The target is a phage tail domain-containing protein from Elizabethkingia, possibly a single domain of it.

Target sequence: MGKINWTINGKNFDSFGIGVSASRGFGDLLKQKDRPSYNWPGHNGKQYNLDIKPKYEERTIELDCFVIGNDWNMMEDQFRSFSSEFDKKGTQRLIVEIFSYKPRVYDVILSDKIMLNEVKKEGKSAGTFTLKLVEPSPVKRILYTESTTLQLSFNTPSSVIINIDGIAQQAKGDVSINRTLSAGKHYISIAGNIDEITNLNTNAQILWEKL

Starting minibinder: MEFKDLSKEEKKIALLVKLAENNSDRIYKMLMKKFGLTEKEVEKYGEELRKKHPDFDLDGDFSKEMLDELFDAMFN

The predicted pose of the binder on its target:
Amino acid sequence: MGKINWTINGKNFDSFGIGVSASRGFGDLLKQKDRPSYNWPGHNGKQYNLDIKPKYEERTIELDCFVIGNDWNMMEDQFRSFSSEFDKKGTQRLIVEIFSYKPRVYDVILSDKIMLNEVKKEGKSAGTFTLKLVEPSPVKRILYTESTTLQLSFNTPSSVIINIDGIAQQAKGDVSINRTLSAGKHYISIAGNIDEITNLNTNAQILWEKL
Amino acid sequence: MEFKDLSKEEKKIALLVKLAENNSDRIYKMLMKKFGLTEKEVEKYGEELRKKHPDFDLDGDFSKEMLDELFDAMFN
Repeated sequence: MGKINWTINGKNFDSFGIGVSASRGFGDLLKQKDRPSYNWPGHNGKQYNLDIKPKYEERTIELDCFVIGNDWNMMEDQFRSFSSEFDKKGTQRLIVEIFSYKPRVYDVILSDKIMLNEVKKEGKSAGTFTLKLVEPSPVKRILYTESTTLQLSFNTPSSVIINIDGIAQQAKGDVSINRTLSAGKHYISIAGNIDEITNLNTNAQILWEKL
Repeated sequence: MEFKDLSKEEKKIALLVKLAENNSDRIYKMLMKKFGLTEKEVEKYGEELRKKHPDFDLDGDFSKEMLDELFDAMFN
């Protein structure tokens, strides 16, 4: 029997008394950006630039969640503690593990306020909310390692965002990263025009060539 | 088949199985204790439920009816 596990910044949703009742968007294909076109008078159809690869809109992810606490104050504290993860600088790392399938890794921000719908009945310390998220840099390569060292080098003509365990940096040109890592699991994302990356050399596993 | 079509006892098992699959371990343990069930019993009755009602999607999302029942069960 498989399990579905959600974490935010390395913390299980269950540690906040929060469960996910439904989810949308994390597994969908990305929406292509509108392509420039010209509607030539006197010609059938429109002309598009078909010599370039499509580019993609940000990913939208929605999670319908519930929170249950031992009492009202605890439920409110749990909800506020969870919400405070999104008050941090930058993107927040969302990971979903579905059964034995390889983990999906997303670096997200809130796209709307979190509205708690409390069960307004004495003694019932529970509520529901929808977590509305966007992944601003959705086209990415995901690396995985359990090593205490990370060696990663490549060339990229366009700027990319490298996010190591939730800490992001931009890089362009010849990139060389050598870093000591703590014991345990590490996820690295490289987001941007990843088709342009060449000479990738790393001691990490490629978990997703493109996610 | 939908959650509302399950017997009262089958609903208890469905909630526990779904909480376990949702990795809602703290809530699962609290509810399991409230229902007077052991982990072994939940595992056994869960397998029986899958066999008896293969058309019920035990691995799917929580429905509104399931959440209402969960909240009622947790606080009664």

All structures and effects on binding described here were computed, and none has been tested by experiment.

The first variant swapped E to Y at position 21 and F to D at position 75. Predicted affinity was essentially unchanged. In the binder's first helix, Y21 kept its backbone hydrogen bond to target I4 and traded contact with M1 for G2, K3, I4 and F99. In the binder's tail, D75 gave up packing on target I68, G123 and S125 but formed a salt bridge with K124. Gains and losses may have cancelled, and the starting design was retained.

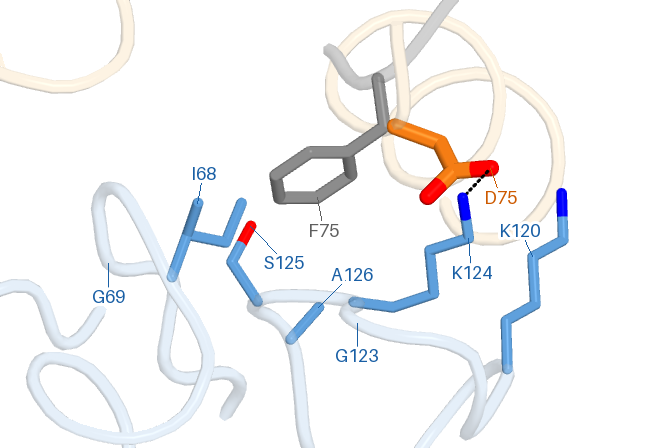
F to D at position 75 near target I68 and K124, with the old side chain gray, the new one orange and target residues blue. Only one of the repeated predictions is pictured each time, with dashes for its possible hydrogen bonds; the description keeps to bonds found in a majority of the models.

Swapping L to F at position 70 and F to Y at position 71 was computed to be highly unfavorable. In the original fourth helix, both residues lay against target F66 and I68, and F71 also reached V119, A126 and T128. The variant could not be placed reliably on the target. Extra bulk or a hydroxyl may fit this largely nonpolar patch poorly.

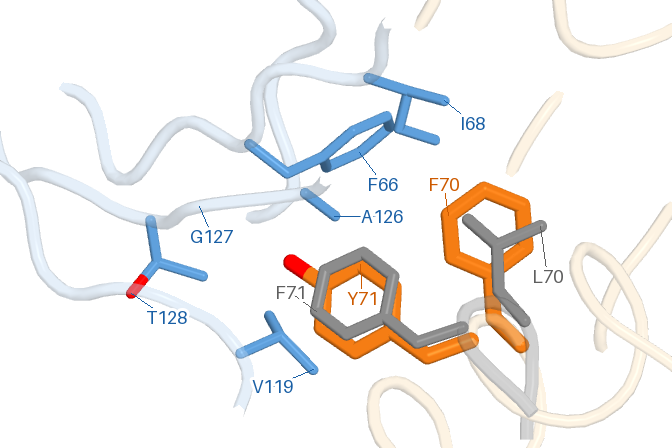
L to F at position 70 and F to Y at position 71, with target F66, I68 and V119.

With F to M at position 71 and M to Q at position 74, the binder was predicted to bind much more weakly. M71 reached only target A126 and G127. Q74, also in the fourth helix, stayed on target I68 and added hydrogen bonds to the G69 and S125 backbone. The binder shifted, gaining bonds to target K3 but losing those from its residues 21–23 to I4, V20 and N5. The new polar contacts apparently could not make up for these losses.

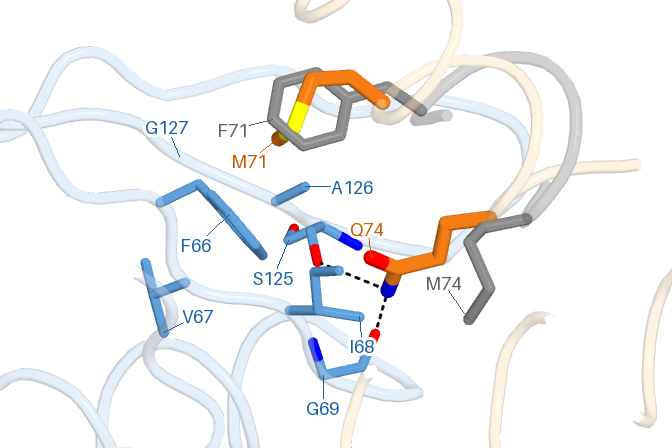
F to M at position 71 and M to Q at position 74, with target F66, I68, G69 and A126.

The next variant carried R to G at position 26 and E to Q at position 47, and predicted affinity decreased sharply. In the second helix, G26 preserved the backbone bond to target D14 but lacked the arginine's bond to the I68 backbone. Binder residues 21–23 also lost their hydrogen bonds, although S24 made new ones. Position 47, in the third helix, had no lasting target contact either way. Glycine may have loosened the helix as well as removing a contact.

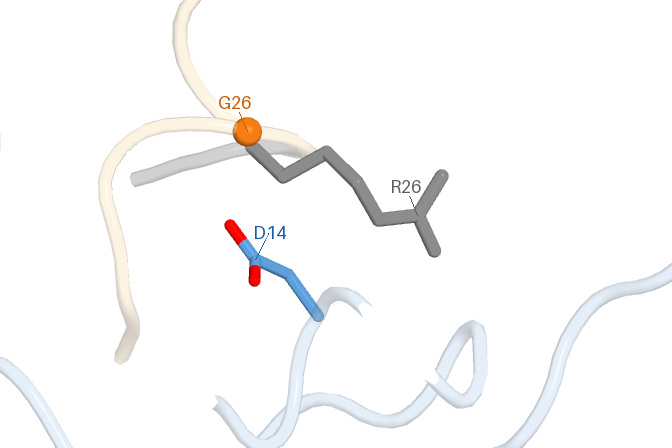
R to G at position 26 beside target D14, with the old binder laid onto the new pose.

A variant with E to Q at position 21 and R to K at position 50 was inferior by the score. Q21 still bonded to the target's I4 backbone and packed against I4 and F99. Neither it nor K50, in the third helix, retained the earlier contact with target M1. Farther away, binder D72 lost its salt bridge to target K124, which may have contributed.

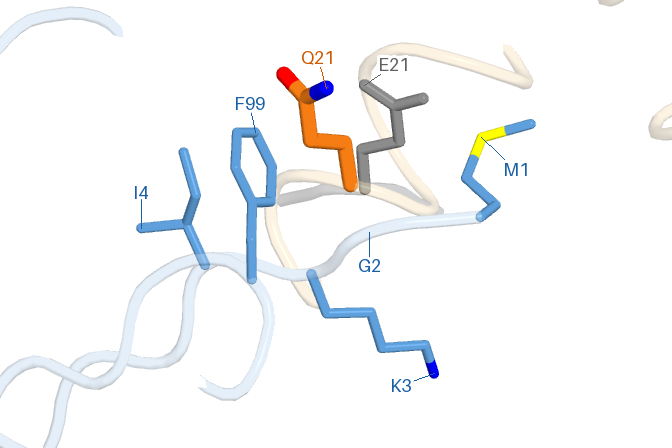
E to Q at position 21, with target M1, I4 and F99.

Swapping D to L at position 61 and F to L at position 75 brought a large decrease in predicted affinity. L61, in the loop before the fourth helix, held on to target A22 but not S21, while L75 touched only S125. The binder moved, again exchanging the hydrogen bonds of residues 21–23 for bonds to target K3. That rearrangement may have mattered more than either side chain's own contacts.

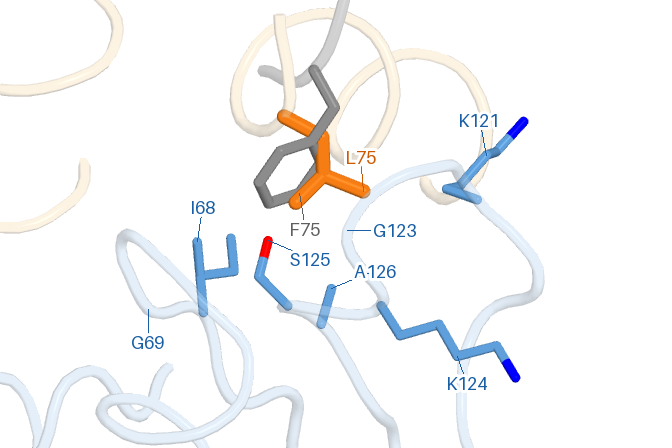
F to L at position 75, with target I68, K124 and S125.

The combination of A to G at position 20 and F to Y at position 71 was far inferior by the score. Binder A20, in the first helix, had only grazed target K3, and the variant yielded no dependable binding arrangement. Both variants containing Y71 behaved this way, which casts suspicion on the hydroxyl, though glycine could also have destabilized the helix.

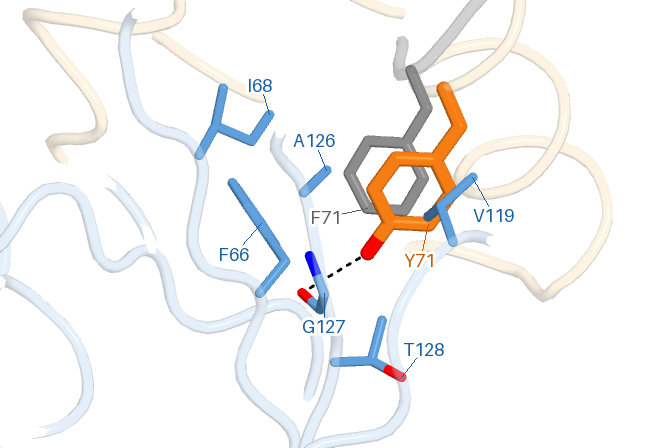
F to Y at position 71, with target F66, I68, V119 and T128.

R to M at position 50 together with L to K at position 70 was computed to be strongly unfavorable. The model could not settle on a position for the binder. R50 had touched only target M1, whereas L70 had covered F66 and I68, so a charge against those hydrophobic residues seems the likelier cause.

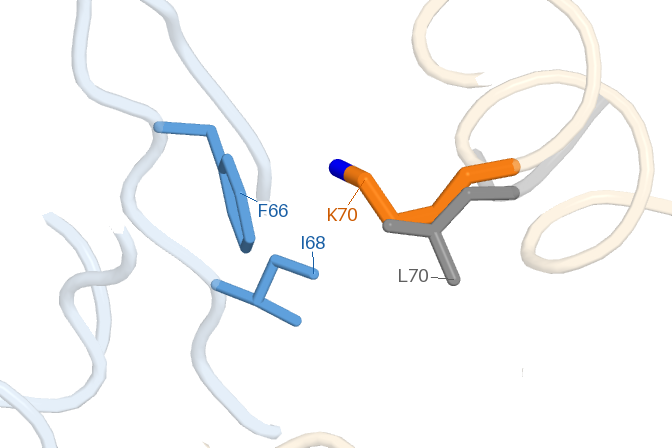
L to K at position 70, with target F66 and I68.

Predicted affinity fell steeply with E to L at position 21 and D to E at position 72. L21 merely brushed target G2 and K3, and its backbone bond to I4 was gone. In the fourth helix, E72 kept the negative charge but not the salt bridge to target K124. Binder residues 70 and 75 also left target I68. A new salt bridge from binder D25 to target K3 apparently did not offset these losses.

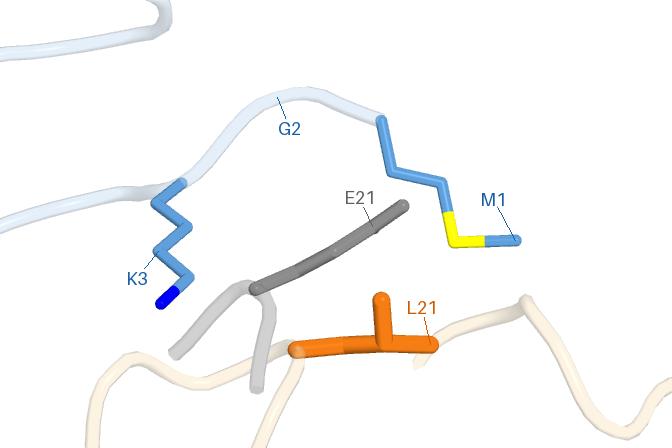
E to L at position 21, with target M1, G2 and K3.

A variant with K to E at position 40 and F to M at position 62 was predicted to bind more weakly. Position 40, in the third helix, stayed clear of the target. The loop residue M62 reproduced the phenylalanine's backbone bond to target S21 and its packing on S21 and F66. Elsewhere some contacts formed and others broke, including the salt bridge to target K124, leaving no clear explanation.

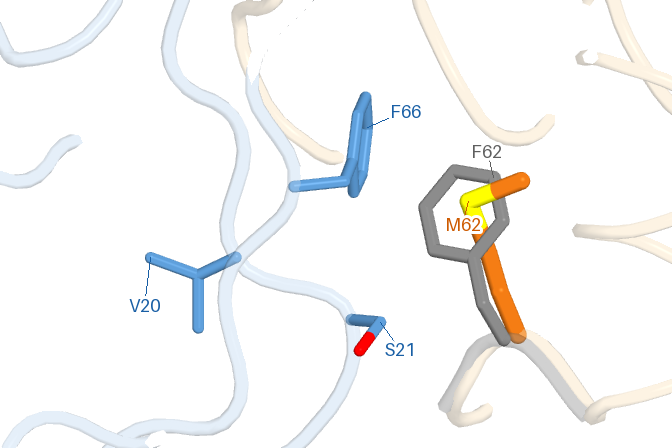
F to M at position 62, with target V20, S21 and F66.

With N to S at position 23 and F to E at position 35, predicted affinity increased. In the loop between the first two helices, N23 had hydrogen-bonded to target N5. S23 still packed there but bonded to the I4 backbone, which its shorter side chain may reach more comfortably. Position 35, in the second helix, made no persistent target contact, so any effect was probably indirect. Both swaps were carried forward in what became the best design so far.

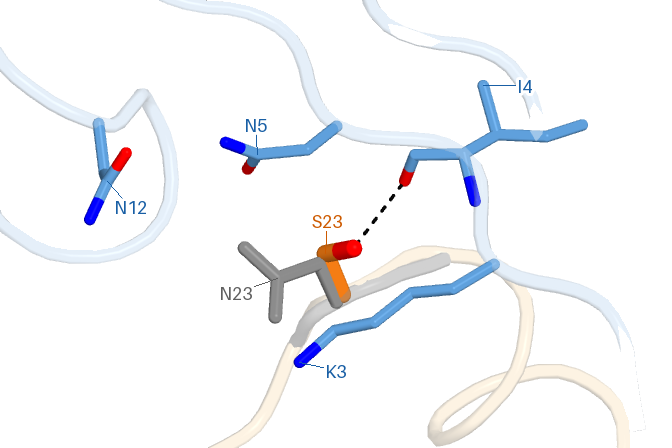
N to S at position 23, with target I4 and N5.

Swapping R to E at position 26 and D to E at position 61 was computed to be unfavorable relative to the best design so far. E26 lost the arginine's bond to the target's S15 backbone and, along with binder D25, put negative charge near target D14. That repulsion plausibly outweighed a new hydrogen bond from binder E61 to the target's S23 backbone.

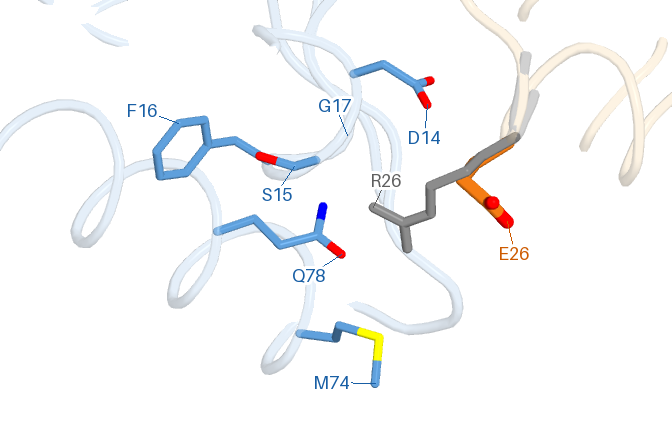
R to E at position 26, with target D14, S15 and Q78.

The variant with R to Y at position 50 and F to S at position 75 was predicted to bind more tightly. Both residues made fewer contacts themselves: Y50 left target M1, and S75 retained only K124. However, binder L19 now packed on target F66, binder M30 on target N70, and the binder's N76 backbone bonded to target G123. A small serine may have let the tail settle differently, though neither swap was tested alone. This became the best design so far.

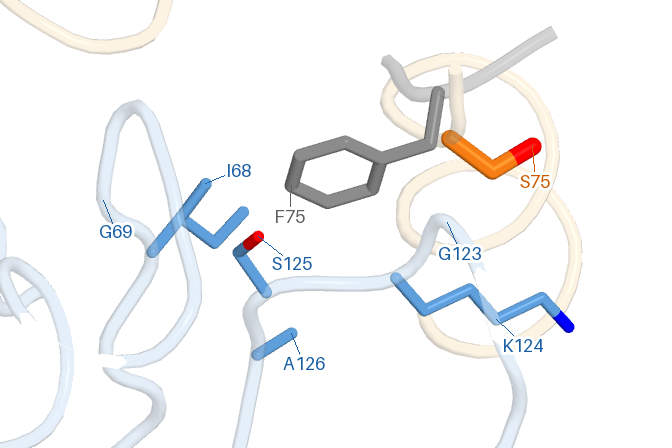
F to S at position 75, with target I68, G123 and K124.

Against that design, R to Y at position 26 with L to Q at position 67 was far inferior by the score. Y26 packed on target G17 and M74 but lost the arginine's hydrogen bonds to S15 and Q78. Q67, in the fourth helix, lost target S21 and put a polar group against F66, from which binder L19 withdrew. Either swap could account for the decline.

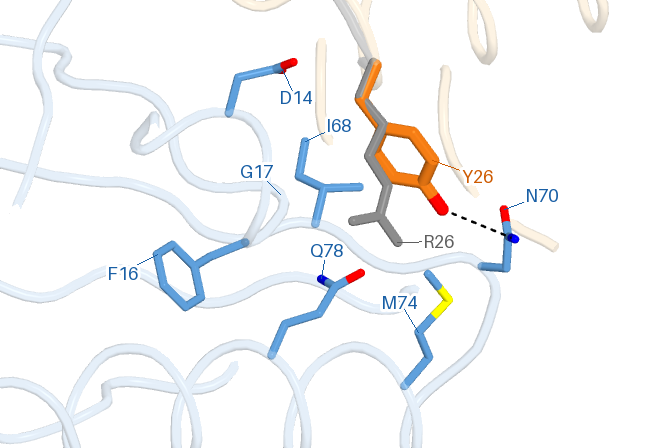
R to Y at position 26, with target G17, M74 and Q78.

F to W at position 71 and S to K at position 75 greatly decreased predicted affinity. W71 kept all the phenylalanine's partners and added target K124, but K75 hardly reached the target. The contacts with target N70 and G123 disappeared. The larger ring, or a positive charge near target K124, may have displaced the tail.

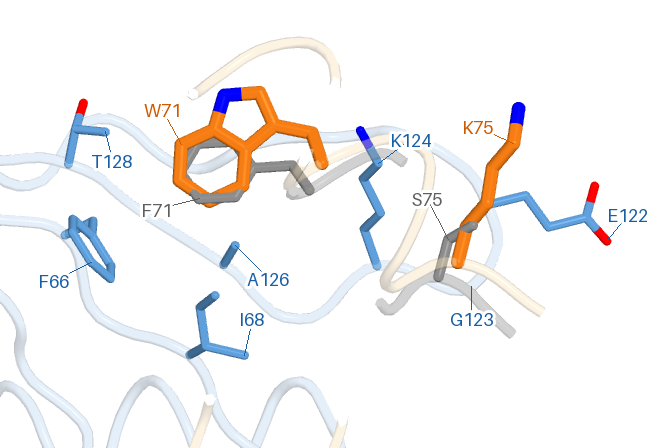
F to W at position 71 and S to K at position 75, with target F66, I68, G123 and K124.

With D to Q at position 61 and L to V at position 67, the binder was predicted to bind far more weakly. Q61 stayed on target A22 and added a bond to the target's S23 backbone. The shorter V67 no longer reached target F66 and only skimmed S21, suggesting that lost packing outweighed the added bond.

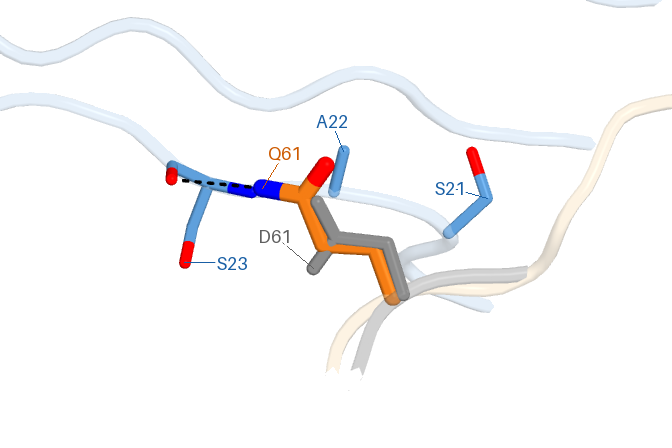
D to Q at position 61, with target S21, A22 and S23.

The best design overall carried N to S at position 23, F to E at position 35, R to Y at position 50 and F to S at position 75. It was far superior to the start by the score, and its interface was modeled with confidence.

Final sequence: MEFKDLSKEEKKIALLVKLAENSSDRIYKMLMKKEGLTEKEVEKYGEELYKKHPDFDLDGDFSKEMLDELFDAMSN

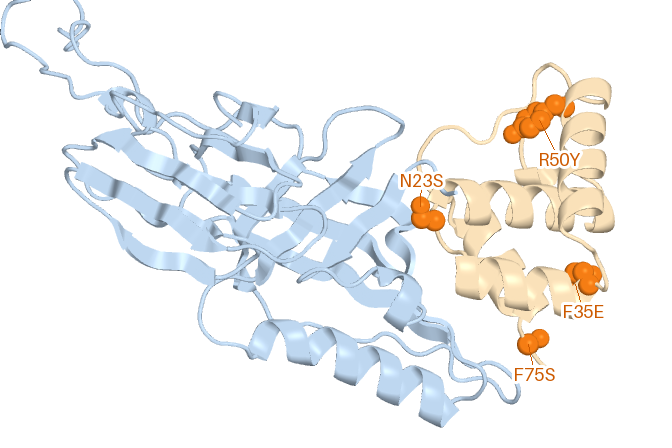
The final complex, with the target pale blue, the binder pale orange and side chains that differ from the start as orange spheres.

Since all swaps came in pairs, preferences at single positions are inferences. The predictions favored hydrophobic cover over target F66 and I68, supplied by binder F62, L67, L70, F71 and M74. They also favored hydrogen bonds from binder residues 21–23 to the target backbone at I4 and V20, with a small serine at 23, and from binder 62 to target S21. Arginine suited position 26, near target D14, S15 and Q78, and aspartate was best at 61. Beside target K124, the models preferred aspartate at 72 and serine at 75, while tolerating aspartate at 75 in one pairing.

The predictions argued against shorter or polar residues at 67, charge or extra bulk at 70, any tested replacement of F71, more negative charge near target D14, and lysine at 75. New hydrogen bonds did not raise predicted affinity when they came with a loss of the existing packing.